The starting design is an antibody Fv that sits along a helix of the putative septation protein SpoVG. Everything here about binding is estimated from modeled structures and has not been tested experimentally.

Target: MEVTDVRLRRVNTEGRMRAIASITLDGEFVVHDIRVIDGNNGLFVAMPSKRTPDGEFRDIAHPINSNHRGKIQDAVLAEYHRLGEVEVEFEEAGAS

Starting design: VH: QVQLQQSRAELARPGASVKMSCKASGYISKRNYIQWVKQRPGQALEWIGYINVNKQKSKNNQKFKDKATLTADKSSSTAYMQLSSLTSDDSAVYYCARYHLLTEYWGQGTTLTVSS VL: DIVLTQSPAILSVTPGDSVSLSCRASQSVRVYLHWYQQRSHESPRLLITYAYLKASGIPSRFSGNGSGTDFTLNINSVETEDFGMYFCQQTRNGPYTFGGGTKLEIK

Numbering is sequential along each chain; binder residues are marked VH or VL, and unmarked ones are the target's. CDR-L2 lies along the helix from D74 to R82, while CDR-L1 and CDR-L3 reach E85 in the loop beyond. CDR-H3 bridges the helix and the N-terminal stretch from V3 to V6, CDR-H1 meets E79, and CDR-H2 rests on F90. This design is our first reference.

## Mutant 1

We begin with VH R31S and VL Y32I. The arginine salt-bridges E79 and lies against the like-charged R82; the tyrosine packs on H81 and E85, hydrogen-bonding the latter's backbone. For predicted binding, this is a large step backward. Serine only grazes R82, and isoleucine keeps just the E85 packing. Either lost polar contact could be responsible.

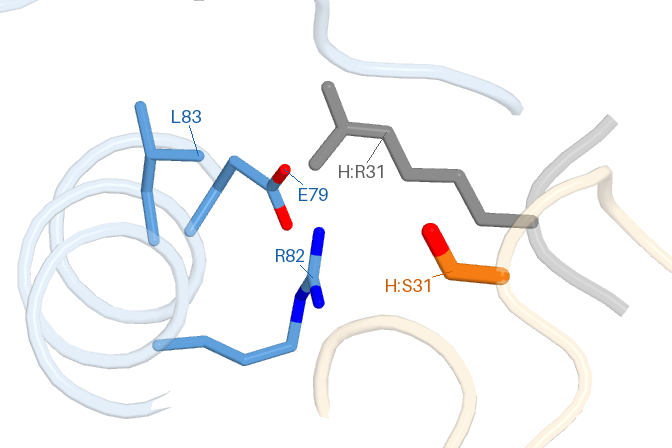
VH R31S near E79, R82 and L83, with the old side chain gray, the new one orange and the target blue. These views use one predicted model apiece and draw its polar contacts as dashes; the text follows the consensus of the predictions, so the two can differ.

## Mutant 2

Next come VH Y27K, VH R31F and VL Y50R. VH Y27 has no steady contact, and VH R31 pairs with E79. VL Y50 lies across A78, H81, R82 and E85, hydrogen-bonding the last. The swaps shift modeled binding very unfavorably. No reliable pose emerges, though losing the salt bridge and bringing arginine near R82 are both plausible costs.

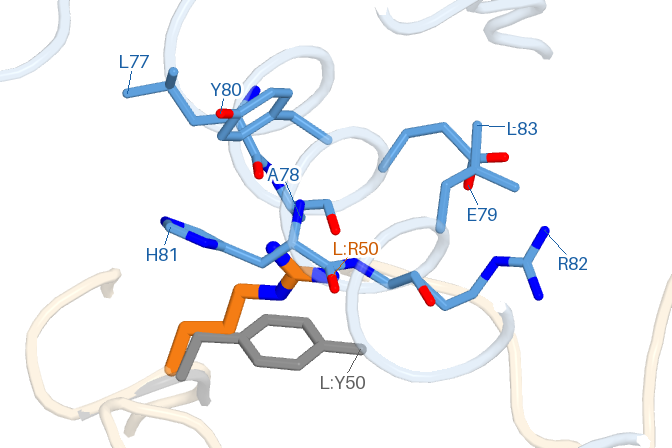
VL Y50R beside A78, H81 and R82, laid onto the reference pose.

## Mutant 3

VH K59R replaces a lysine resting on F90, and VL Y50L replaces the tyrosine spanning the helix. Predicted affinity drops sharply. The arginine finds E89, but leucine touches only A78 and H81. The Fv shifts, and VL V31 and VL Y52 lose contacts with H81. Leucine cannot hydrogen-bond E85, which may outweigh the new salt bridge.

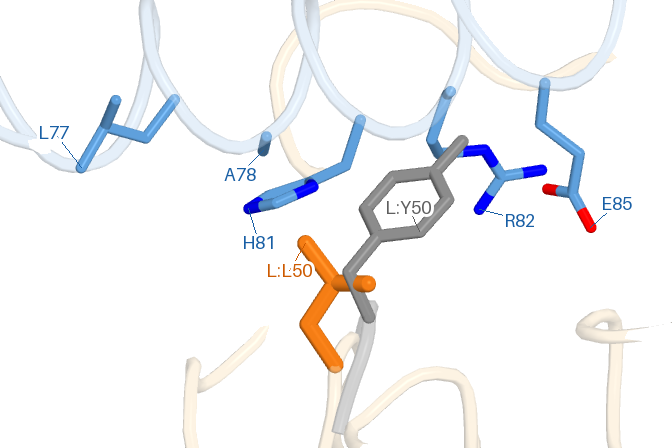
VL Y50L with A78, H81, R82 and E85.

## Mutant 4

VH T103R changes a residue with no steady contact, while VL Y32D removes the ring lying on H81 and E85. This mutant is predicted to bind more strongly and becomes the reference. The arginine salt-bridges E2, and VL R92 gains a hydrogen bond to the G84 backbone, though VH L101 leaves D5. Those gains may offset putting aspartate against the like-charged E85, but neither swap is tested alone.

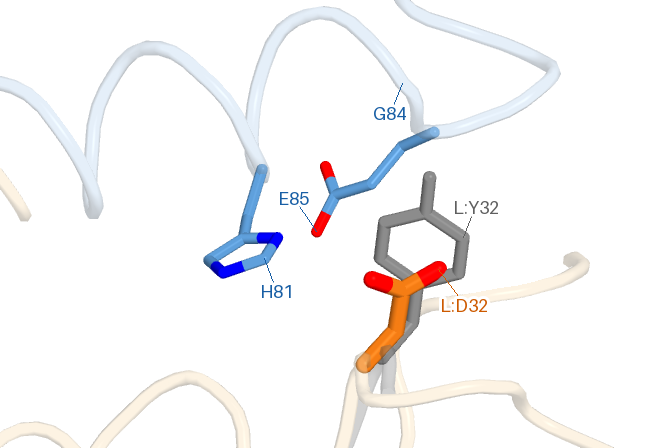
VL Y32D with H81, G84 and E85.

## Mutant 5

VH R31K alters the partner of E79, and VL Y50L takes away the hydrogen bond to E85. In the model, the pair leaves the Fv far worse at binding, with no dependable pose. Keeping a positive charge at VH 31 is not enough; suspicion falls on the leucine, shared with mutant 3.

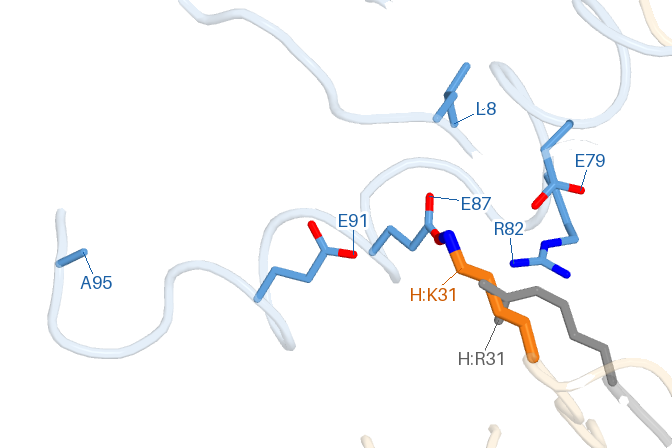
VH R31K with target residues including E79 and R82.

## Mutant 6

The swaps are VH H100Y, VL Y50K and VL L53Q. In the reference, the histidine hydrogen-bonds the T4 backbone, the tyrosine spans the helix, and the leucine covers D74, L77 and A78. The predicted outcome is a steep decline. The pose is uncertain, but flexible polar side chains probably cover this helix face poorly.

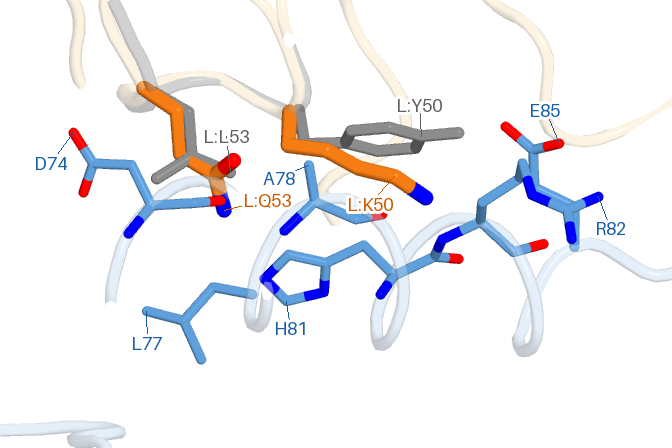
VL Y50K and VL L53Q along the helix from D74 to E85, laid onto the reference pose.

## Mutant 7

VH L102Y enlarges a residue seated on D74 and A78, and VL Y52F removes the hydroxyl from a ring that packs on and hydrogen-bonds H81. In computed binding, this falls far behind the reference. Without a settled pose, crowding at the helix and the missing hydroxyl both remain possible causes.

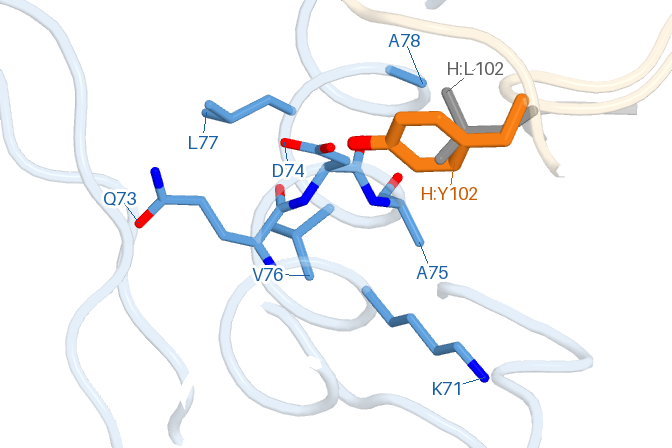
VH L102Y near D74, A75 and A78, laid onto the reference pose.

## Mutant 8

Here we pair VH Y50L with VL Y50L. The VH tyrosine now only brushes E91, whereas the VL tyrosine reaches from A78 to E85. Together they move predicted binding strongly in the unfavorable direction, and the model cannot place the Fv with confidence. The VL swap, with more contact to lose, is the likelier cause.

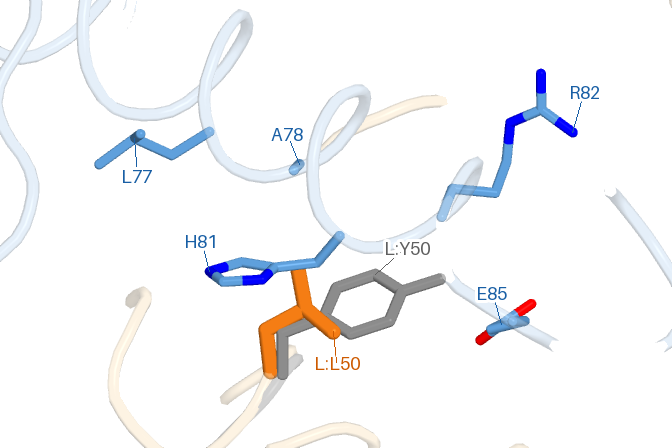
VL Y50L near A78, H81, R82 and E85, laid onto the reference pose.

## Mutant 9

VL Y52F, at the H81 contact, is now joined by VL G94Y, where the glycine backbone hydrogen-bonds E87. Expected affinity decreases greatly, and no clear pose remains. The result shared with mutant 7 suggests the hydroxyl matters, although replacing glycine could also distort CDR-L3.

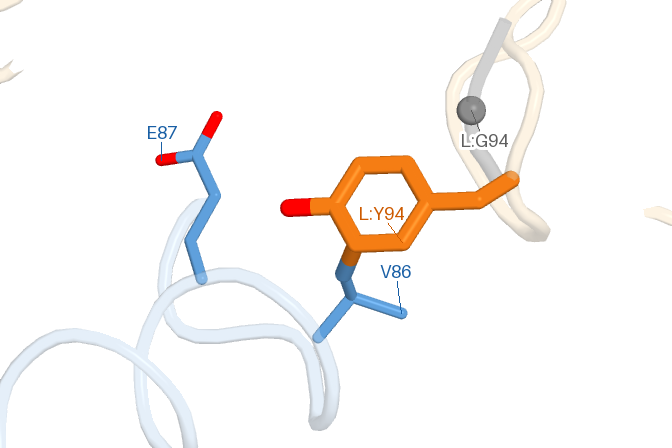
VL G94Y with V86 and E87.

## Mutant 10

VL V31A trims a side chain touching H81, and VL D32H replaces the aspartate against E85. Compared with the reference, this is a much weaker predicted binder. Histidine hydrogen-bonds the H81 backbone, but alanine scarcely reaches that residue. The Fv moves, losing packing from VL Y50 on E85 and VL Y52 on H81, and a salt bridge the reference makes between VH K59 and E87. Relieving repulsion apparently cannot pay for this.

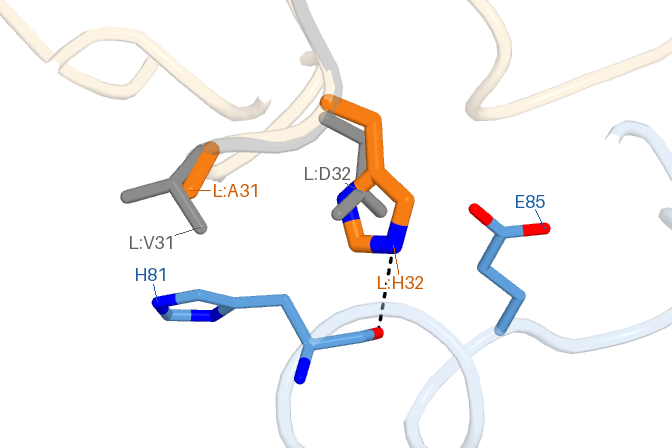
VL D32H and VL V31A with H81 and E85.

## Mutant 11

VH K55F replaces a lysine that skims A95, and VL D32E lengthens the acid beside E85. The model has the Fv binding less well. Phenylalanine packs on A95, glutamate still presses on E85, and VL R92 loses its bond to G84. The longer acid may disturb that arrangement.

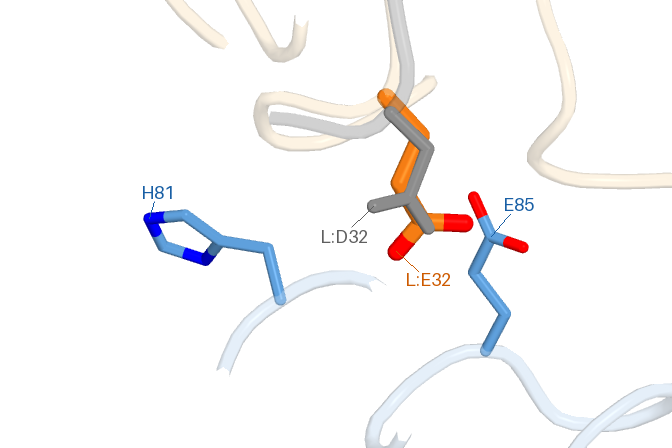
VL D32E with H81 and E85.

## Mutant 12

We make VH Y50L, VL D32N and VL Y96F, whose original residues brush E91, lie against E85 and pack on E87, respectively. The computed result is a decline in binding. Leucine packs on F90, while asparagine barely meets E85 and phenylalanine only grazes E89. VH K59 trades its E87 salt bridge for F90 packing, so losing hold of E87 may be the cost. The pose survives VH Y50L here, which further implicates the VL swap in mutant 8.

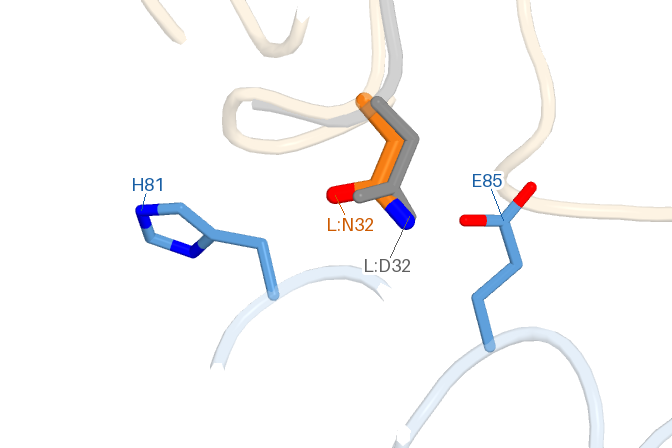
VL D32N with H81 and E85.

## Mutant 13

VL Y50V, VL Y52S and VL L53Y rework the residues covering the helix from D74 to E85. For modeled binding, this is a major step back. Valine keeps only H81 and R82, serine has no steady contact, and the new tyrosine covers what leucine did. The Fv shifts, gaining contacts with R82 but losing its bonds to G84 and E87. The smaller side chains probably leave H81 and E85 poorly held.

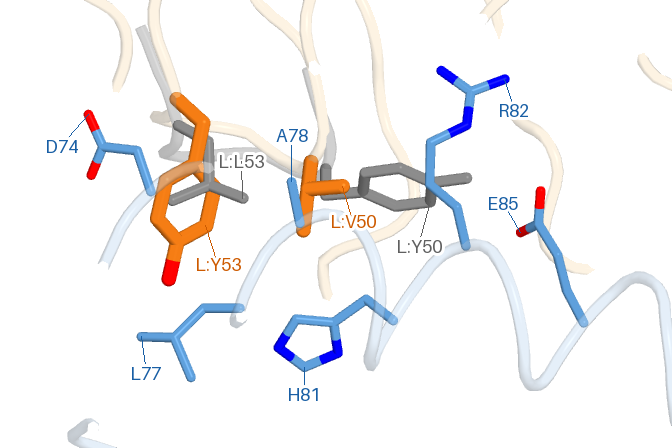
VL Y50V and VL L53Y along the helix from D74 to E85.

## Mutant 14

The swaps are VH Y99K, VL T91S and VL N93G. The tyrosine has no steady contact, the threonine hydrogen-bonds E85, and the asparagine grazes V86. They shift predicted binding favorably, giving a new reference. Serine keeps the E85 bond, glycine skims E87, and lysine finds no steady partner. Elsewhere, VH R31 pairs with E92 and VL-side contacts aside, VH L101 regains D5. The benefit seems indirect, and the contacts cannot assign it to one swap.

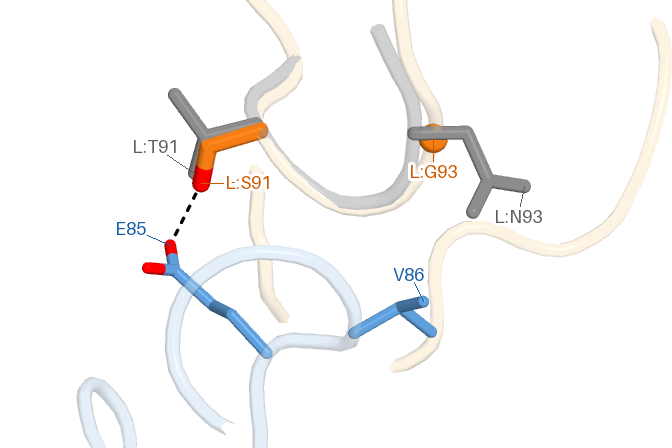
VL T91S and VL N93G with E85 and V86.

## Mutant 15

VL Y50Q replaces the ring spanning the helix, and VL R92F removes the arginine bonded to the G84 backbone. Predicted affinity falls steeply, with no trustworthy pose. Glutamine can hydrogen-bond but lacks the ring's broad face, and the arginine's loss may add to the damage.

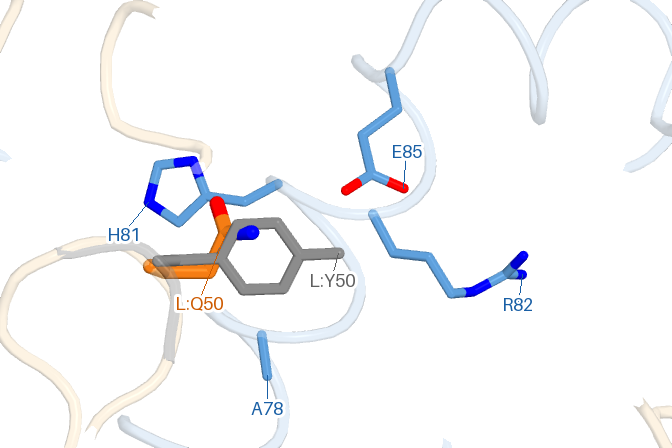
VL Y50Q near A78, H81, R82 and E85, laid onto the reference pose.

## What the target wants

The best design is mutant 14, carrying VH Y99K and VH T103R with VL Y32D, VL T91S and VL N93G. It is predicted to bind far better than the start, with a confidently modeled interface.

Final design: VH: QVQLQQSRAELARPGASVKMSCKASGYISKRNYIQWVKQRPGQALEWIGYINVNKQKSKNNQKFKDKATLTADKSSSTAYMQLSSLTSDDSAVYYCARKHLLREYWGQGTTLTVSS VL: DIVLTQSPAILSVTPGDSVSLSCRASQSVRVDLHWYQQRSHESPRLLITYAYLKASGIPSRFSGNGSGTDFTLNINSVETEDFGMYFCQQSRGGPYTFGGGTKLEIK

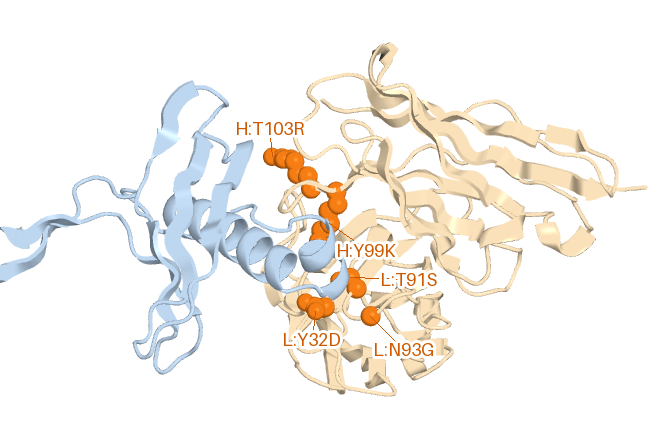
The final complex, with the target pale blue, the binder pale orange and side chains that differ from the start as orange spheres.

The predictions favor tyrosines at VL 50 and VL 52, whose rings cover the helix around H81 while their hydroxyls can bond E85 and H81. Every mutant altering either fares far worse, although each carries other swaps too. Leucines at VL 53, VH 101 and VH 102 supply nonpolar packing on the helix and N-terminal stretch.

Around that core, the model favors polar partners: arginines at VH 103 and VH 31 for E2 and E92, a small hydroxyl at VL 91 for E85, and hydrogen bonds from VH H100 and VL R92 to the target's backbone. VL G94 and VL Y96 hold E87. Aspartate is retained at VL 32 despite its like-charged neighbor, though its own contribution is unresolved.

The predictions argue against shrinking the CDR-L2 tyrosines, removing their hydroxyls, or accepting a new peripheral contact at the price of the grip on H81, E85 and E87.